# Editing a minibinder against a GCN5-related N-acetyltransferase

The target was a GCN5-related N-acetyltransferase from Isoptericola.

Target sequence: MTGFPDYDVVRDDANGRYEARVRGRGPDAGRVIGMLRFREADGVVVMPSTVTDPAFRGHGVAASLTRAALDDARAAGLRVRPDCWYVDEWIDAHPEYADLRASAGGA

Starting binder sequence: ERRRLIFELDPAEFLAAEADGSSATFRSYMFEAEVDGKLYEVEFLFFPPSPEPPDSPGTLMVVVYEEDKQVGRFEYDLSKAPDKIEVSID

Here is the predicted structure of the unmutated complex.
Amino acid sequence: MTGFPDYDVVRDDANGRYEARVRGRGPDAGRVIGMLRFREADGVVVMPSTVTDPAFRGHGVAASLTRAALDDARAAGLRVRPDCWYVDEWIDAHPEYADLRASAGGA
Amino acid sequence: ERRRLIFELDPAEFLAAEADGSSATFRSYMFEAEVDGKLYEVEFLFFPPSPEPPDSPGTLMVVVYEEDKQVGRFEYDLSKAPDKIEVSID
């Protein structure tokens, strides 16, 4: 009875990405419907890409991935280089995350 | 002047049902490609057909990076079963 499935955001360190995975027991359970790629180097988290399954767009999946990744970076004391346009715009739109930007644009 | 990367695919490998009776699952892999002395990372992302509404035919997404910057992004409809894809980068 849902128009859009519930999902969890899961960090996969081995593959350097966050995944949005459908929750529950239906045929889509565990399905990845979006991901945010990251790489850590020298106290900076580079976020080059955010991707949402086209069939699942328009329901805030990219926003959920972005918030989780930025919250984790803050908790880890890391700065963020948002090479992905979505994440870059997200930080501009949410000033409470502005302090995470890596200075010098990734220099 | 644009550079082009051509990949040959077998769509049937990516659309095959899983051993547990589900549709093909999401898969992602990345490899390096060199064109004219420049190195790129190419990421393939397979989003399988949705087994429930909304009906989705499945998508191959290809993202090309140069030094962590996205320089190309392409979406292909798996229902059309392309056996070759071409991506253009700057």

All structures and binding outcomes described here were computed by a predictive model, and none was measured.

## 1. Glu52→Trp and Glu67→Ser

The binder edits Glu52→Trp and Glu67→Ser left predicted binding essentially unchanged, so the starting design remained the baseline. Loop residue Glu52 had rested against target Pro27, near the like-charged Asp28. Tryptophan removed both the repulsion and the packing, effects that may have offset each other. In another binder loop, Ser67 gave up only a glancing contact with target Arg81.

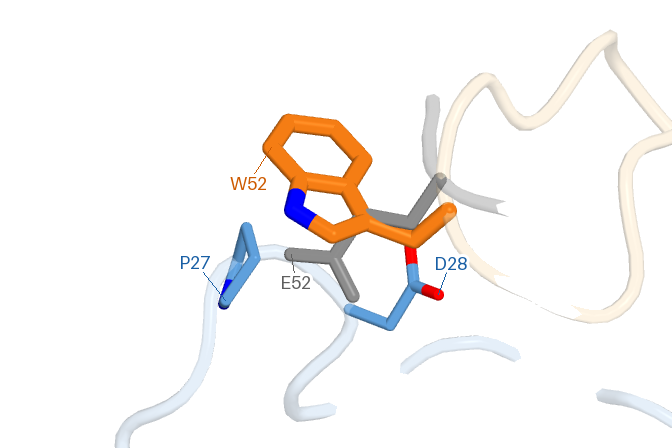
Glu52→Trp, with the old side chain in gray, the new one in orange, and target Pro27 and Asp28 in blue. Dashes in these pictures mark polar contacts in a single prediction; the text follows the consensus of the predictions, so the two can differ.

## 2. Leu45→Met, Ser50→Glu, Thr59→Val and Gln70→Phe

Combining Leu45→Met, Ser50→Glu, Thr59→Val and Gln70→Phe produced a large predicted loss. On the baseline's strands, Leu45 had sat against target Met35 and Val51, and Thr59 against target Pro54, while binder Ser50 and Gln70 made only marginal contact. A glutamate near target Asp28 could be unfavorable, but the variant could not be placed reliably, leaving the cause unresolved.

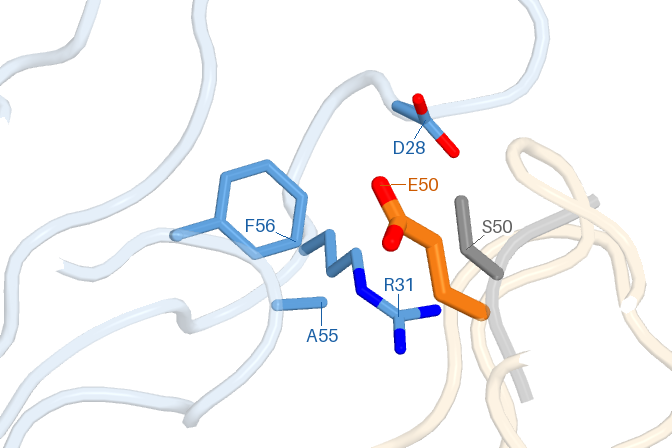
Ser50→Glu with target Asp28, Arg31, Ala55 and Phe56.

## 3. Pro48→Trp and Glu67→Asp

Pro48→Trp with Glu67→Asp was predicted to weaken binding. Binder Pro48 had nestled against target Arg31 and formed a backbone hydrogen bond with it, whereas tryptophan only grazed that residue. Asp67 made no lasting contact. Because position 67 had lost its contact harmlessly in variant 1, the bulky ring in the loop was the likelier culprit.

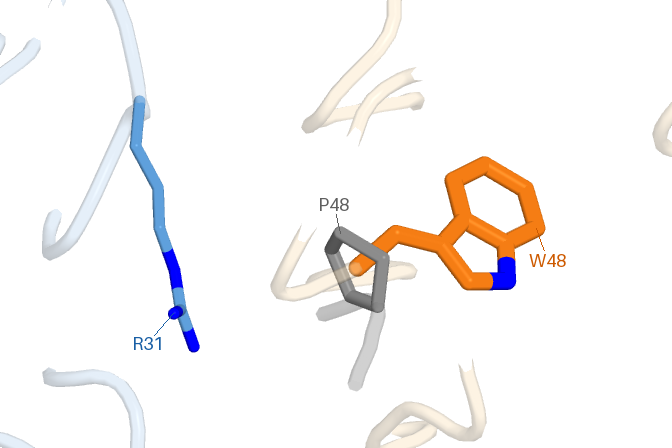
Pro48→Trp beside target Arg31.

## 4. Phe47→Lys, Pro49→Asn, Tyr65→Phe and Glu75→Arg

Predicted binding was sharply reduced by Phe47→Lys, Pro49→Asn, Tyr65→Phe and Glu75→Arg. No dependable complex emerged, so only the old contacts offered clues. The edits put a charge where binder Phe47 had met target Ile33 and Val51, removed the hydroxyl that bonded to target Ser49, and reversed the charge paired with target Arg57. They also replaced a proline whose backbone bonded to target Arg31. Any of these could have mattered.

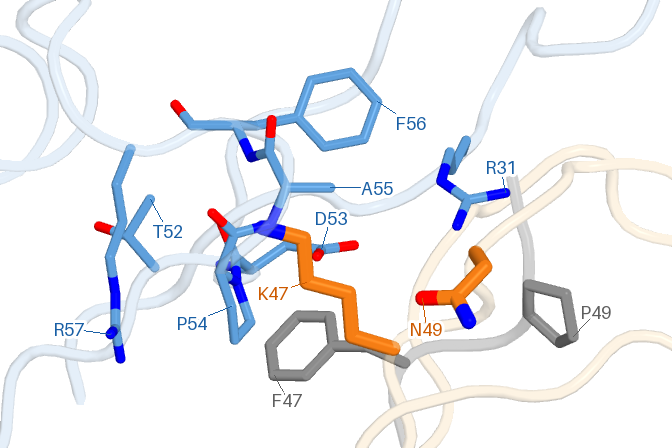
Phe47→Lys and Pro49→Asn, overlaid on the baseline's pose, with target Arg31 and Thr52 through Arg57.

## 5. Ser50→Gly and Met61→Asp

The variant carrying Ser50→Gly and Met61→Asp showed a predicted loss. Binder Asp61 still touched target Val51 and even added a salt bridge to target Arg57, although binder Asp68 lost its bridge to target Arg81. A carboxylate was probably a poorer neighbor for valine than methionine had been, and glycine may have loosened the loop.

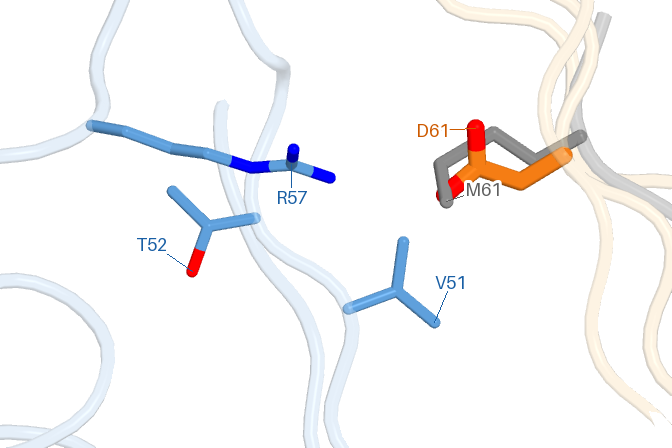
Met61→Asp with target Val51, Thr52 and Arg57.

## 6. Pro49→Glu and Ser50→Glu

Together, Pro49→Glu and Ser50→Glu were predicted to impair binding. Binder Glu49 kept the backbone hydrogen bond to target Arg31, and Glu50 brushed the same arginine, but neither formed a salt bridge. The loop had thus traded a rigid proline for unpaired negative charge in the neighborhood of target Asp28, a plausible source of the penalty.

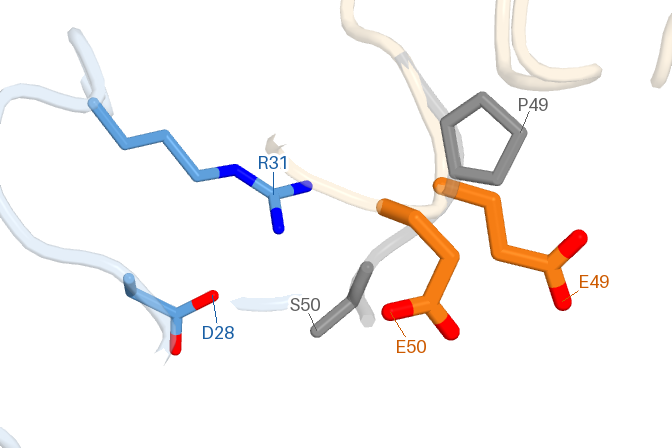
Pro49→Glu and Ser50→Glu near target Asp28 and Arg31.

## 7. Phe47→Leu, Pro51→Gln, Arg73→Glu and Glu75→Arg

A large predicted loss followed Phe47→Leu, Pro51→Gln, Arg73→Glu and Glu75→Arg. The binder's placement was too uncertain to read new contacts. Leucine may have covered target Ile33 and Val51 less well than the aromatic ring, and binder Arg75 may have repelled target Arg57. Variant 4 had also changed positions 47 and 75, so their effects remained entangled.

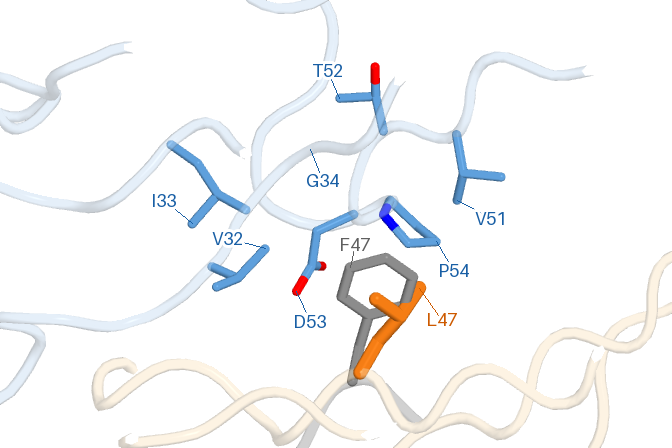
Phe47→Leu among target Val32, Ile33, Val51 and Asp53.

## 8. Met30→Arg and Arg73→Gln

Met30→Arg and Arg73→Gln improved predicted binding, and both entered the baseline. On the binder's second strand, Arg30 preserved methionine's packing against target Arg37 and added a hydrogen bond to the backbone of target Asn15, despite the positive charges of target Arg17 and Arg37 nearby.

On the fifth strand, Gln73 gave up a hydrogen bond to the backbone of target Thr50 but removed a positive charge beside target Arg57. Binder Met61 and Glu75 also settled against target Pro54. The new bond, the charge relief or both could have accounted for the gain.

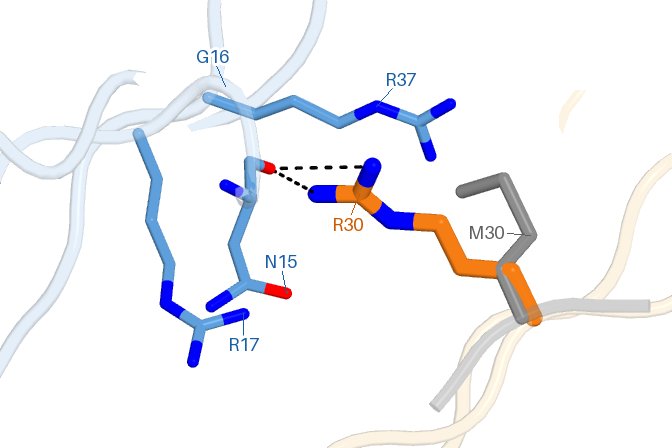
Met30→Arg with target Asn15, Gly16, Arg17 and Arg37.

## 9. Phe26→Tyr and Gln73→Ile

Against the new baseline, Phe26→Tyr and Gln73→Ile reduced predicted binding. Binder Tyr26 lay against target Arg17 and Val32 just as phenylalanine had. Ile73 kept a faint contact with target Val51 but no longer reached Thr50 or Arg57. A polar side chain may have suited that spot better, though these small changes did not clearly explain the result.

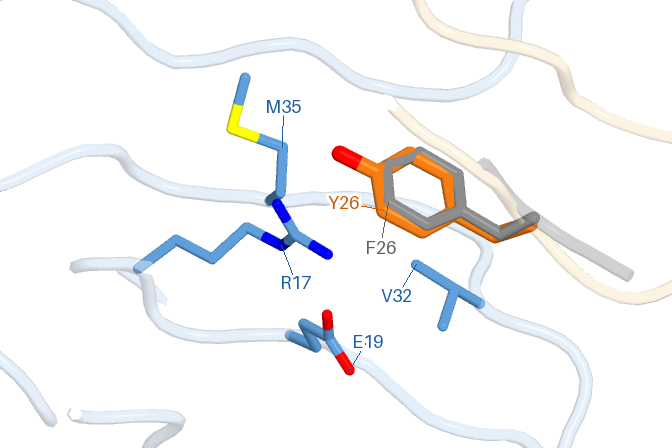
Phe26→Tyr with target Arg17, Glu19, Val32 and Met35.

## 10. Phe26→Met, Arg30→Lys, Glu41→Ala and Pro49→Glu

The set Phe26→Met, Arg30→Lys, Glu41→Ala and Pro49→Glu was predicted to weaken binding. Binder Met26 retained the ring's partners and added target Met35, and Glu49 kept its backbone bond. The clearer losses were around target Arg37: Ala41 could not form glutamate's salt bridge, while Lys30 kept the charge repulsion without arginine's packing or its bond to target Asn15.

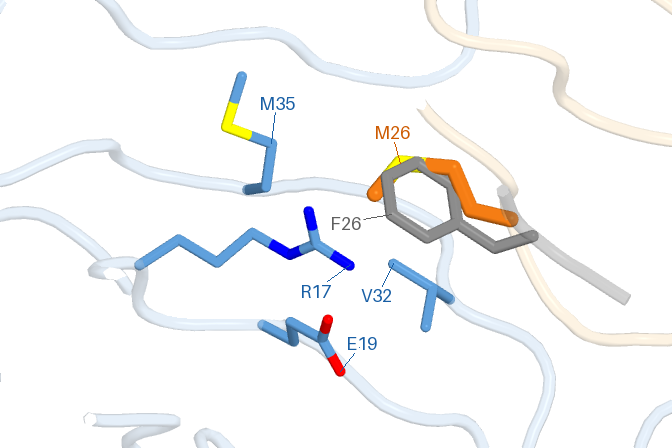
Phe26→Met with target Arg17, Glu19, Val32 and Met35.

## 11. Phe26→Val, Pro48→Gln, Val63→Ile and Lys69→Arg

With Phe26→Val, Pro48→Gln, Val63→Ile and Lys69→Arg, predicted binding was greatly reduced. The short Val26 lost target Val32 and scarcely reached Arg17, and the hydrogen bonds from binder Ser28 and Arg30 disappeared too. Elsewhere, Gln48 kept the backbone bond to target Arg31, Ile63 leaned on target Val51, and Arg69 skimmed target Asp83. The pattern suggested that the second strand needed a larger side chain at 26 to stay seated.

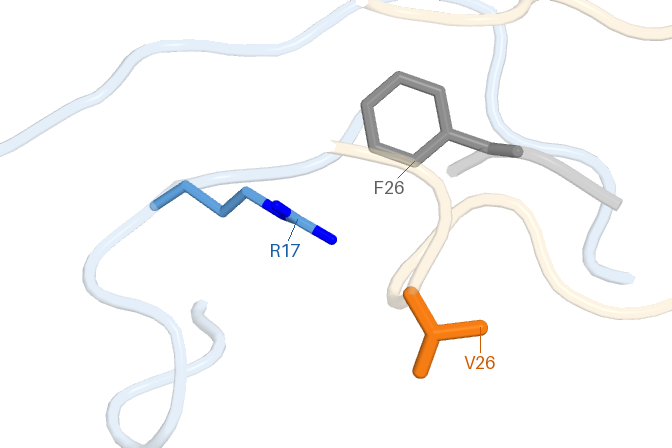
Phe26→Val beside target Arg17, with the old binder overlaid on the new pose.

## 12. Ser23→Pro and Gln70→Glu

Ser23→Pro and Gln70→Glu brought a predicted gain and were carried forward. On the fifth strand, Gln70 had only brushed target Pro48 and Ser49, whereas glutamate, a good hydrogen bond acceptor, bonded to Ser49. Binder Gln73 also picked up a bond to the backbone of target Thr50. Position 23 had no stable contact before or after, but proline might have helped by stiffening its loop.

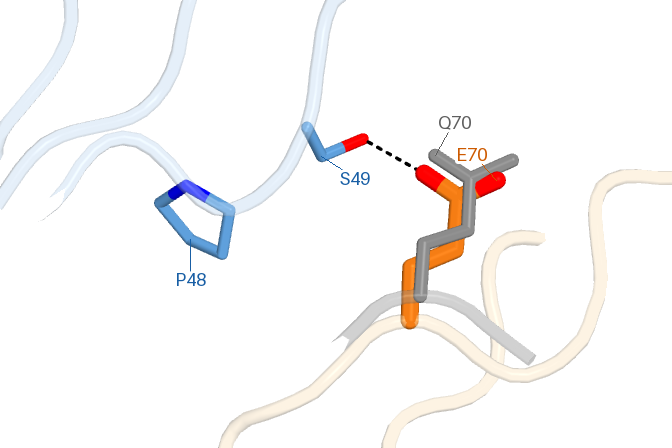
Gln70→Glu beside target Pro48 and Ser49.

## 13. Glu52→Ile and Pro54→Trp

Predicted binding was about the same after Glu52→Ile and Pro54→Trp, and neither edit was kept. Binder Ile52 shed both the packing against target Pro27 and the repulsion from Asp28. Binder Trp54 exchanged target Phe4 and Phe56 for Ala55, while binder Pro53 took over the Phe56 contact. This stretch of loop appeared able to swap partners at little cost.

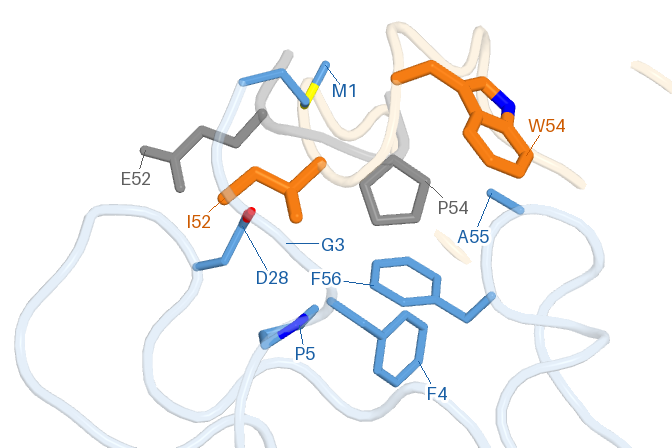
Pro54→Trp and Glu52→Ile with target Phe4, Asp28, Ala55 and Phe56.

## 14. Pro48→Gly, Ser50→Ala, Glu52→Ser and Pro53→Lys

The loop edits Pro48→Gly, Ser50→Ala, Glu52→Ser and Pro53→Lys were predicted to strengthen binding, and all joined the baseline. Binder Gly48 preserved the backbone bond to target Arg31, and binder Thr25 supplied the packing that proline had provided there. Ala50 traded a hydrogen bond with target Asp28 for nonpolar contact with target Phe56, which binder Pro54 released.

Ser52 removed the negative charge near target Asp28, and Lys53 had no persistent partner. Smaller side chains and less acidity may have let the loop fit better, but no edit was tested alone.

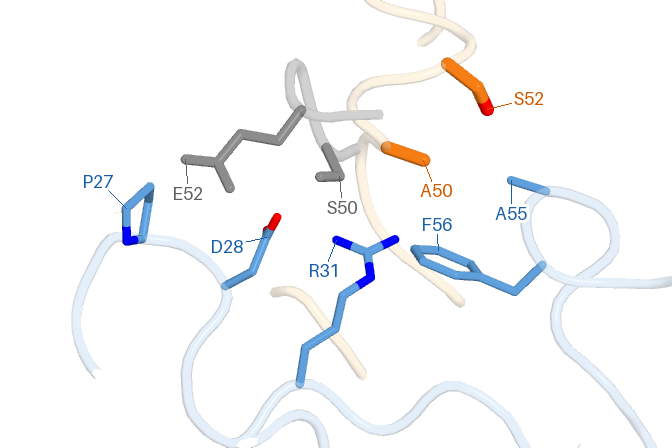
Ser50→Ala and Glu52→Ser with target Pro27, Asp28, Arg31, Ala55 and Phe56.

## 15. Glu41→Met, Phe47→Met, Met61→Gln and Glu75→Ala

Glu41→Met, Phe47→Met, Met61→Gln and Glu75→Ala were predicted to impair binding severely. Removing the two glutamates erased their salt bridges to target Arg37 and Arg57, and binder Met47 failed to reach target Ile33. Gln61 gained a bond to the backbone of target Thr52, but binder Arg30 and Glu70 lost their hydrogen bonds. New loop contacts apparently could not offset losses spread across the sheet.

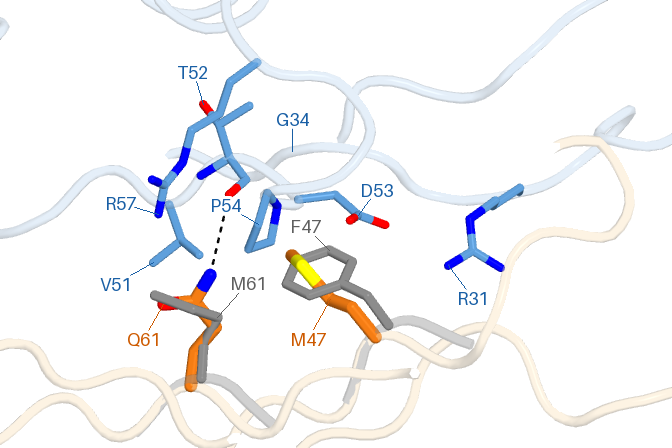
Phe47→Met and Met61→Gln with target Val51, Thr52, Asp53 and Pro54.

## 16. Glu41→Asp and Gln73→Leu

Pairing Glu41→Asp with Gln73→Leu gave a predicted loss. Binder Asp41 kept the charge but lost the bridge to target Arg37, presumably because it was one carbon shorter. Leu73 had no polar group for the backbone of target Thr50 and only grazed Val51. Either missing interaction could have been responsible.

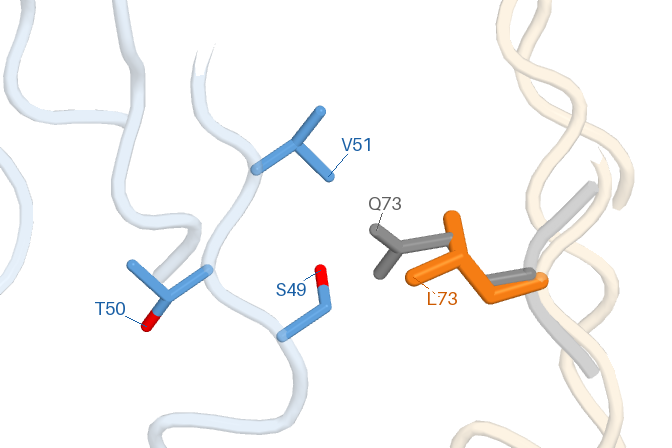
Gln73→Leu with target Ser49, Thr50 and Val51.

## 17. Ser28→Trp, Arg30→Tyr, Tyr65→Trp and Asp68→Ile

A steep predicted loss came with Ser28→Trp, Arg30→Tyr, Tyr65→Trp and Asp68→Ile. Binder Trp28, Trp65 and Ile68 all pressed against the target, but gave up, respectively, the hydrogen bonds to its Arg17 and Ser49 and the salt bridge to its Arg39. Tyr30 lost stable contact altogether. Added hydrophobic bulk seemed a poor substitute for matched polar groups on this surface.

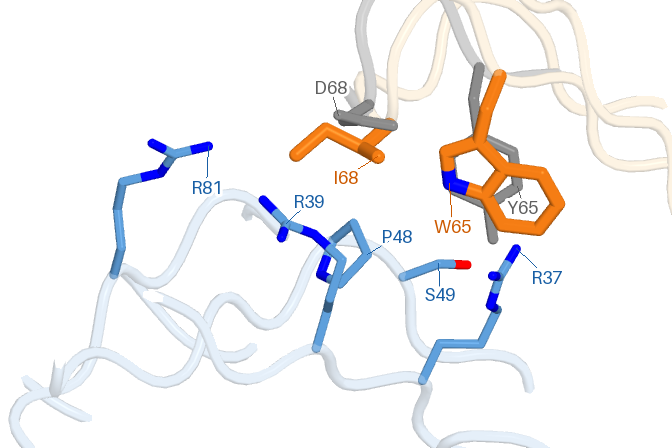
Tyr65→Trp and Asp68→Ile with target Arg37, Arg39, Pro48, Ser49 and Arg81.

## The resulting design

Variant 14 was the best overall, with predicted binding greatly improved over the start and a confidently modelled interface. It carried Ser23→Pro, Met30→Arg, Pro48→Gly, Ser50→Ala, Glu52→Ser, Pro53→Lys, Gln70→Glu and Arg73→Gln.

Final binder sequence: ERRRLIFELDPAEFLAAEADGSPATFRSYRFEAEVDGKLYEVEFLFFGPAPSKPDSPGTLMVVVYEEDKEVGQFEYDLSKAPDKIEVSID

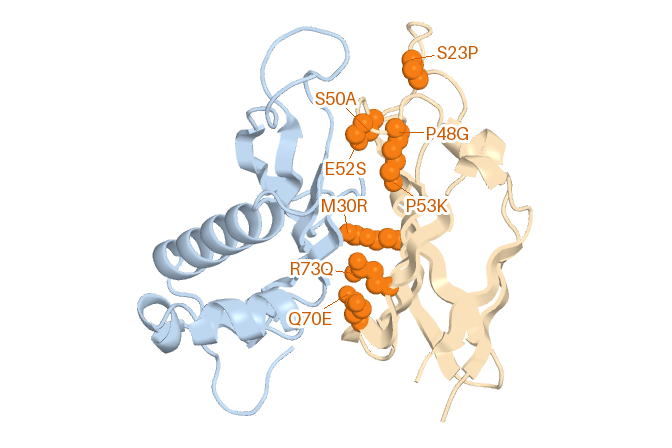
The whole final complex, with the target in pale blue, the binder in pale orange, and side chains that differ from the start as orange spheres.

## What this target wants from a binder

Because edits always came in groups, preferences at single positions are inferences. The predictions favored a nonpolar center, with binder Leu45, Phe47 and Met61 covering target Ile33, Met35, Val51 and Pro54, and binder Phe26 against target Arg17 and Val32.

Around it, they favored acids that reached the target's arginines: Glu41 and Glu43 for Arg37, Asp68 for Arg39, and Glu75 for Arg57. The preferred hydrogen bonds ran from binder Ser28 to target Arg17, Arg30 to target Asn15, Tyr65 and Glu70 to target Ser49, and Gln73 to target Thr50. The binder loop did best with small residues at 48, 50 and 52 and its backbone bonded to target Arg31.

On the binder, the predictions argued against shrinking Phe26, replacing Phe47, making position 61 polar, shortening Glu41, removing the acid at 41 or 75, and adding acids at 49 and 50. They also disfavored tryptophan at 48 and hydrophobic replacements for the polar side chains at 28, 30, 68 and 73.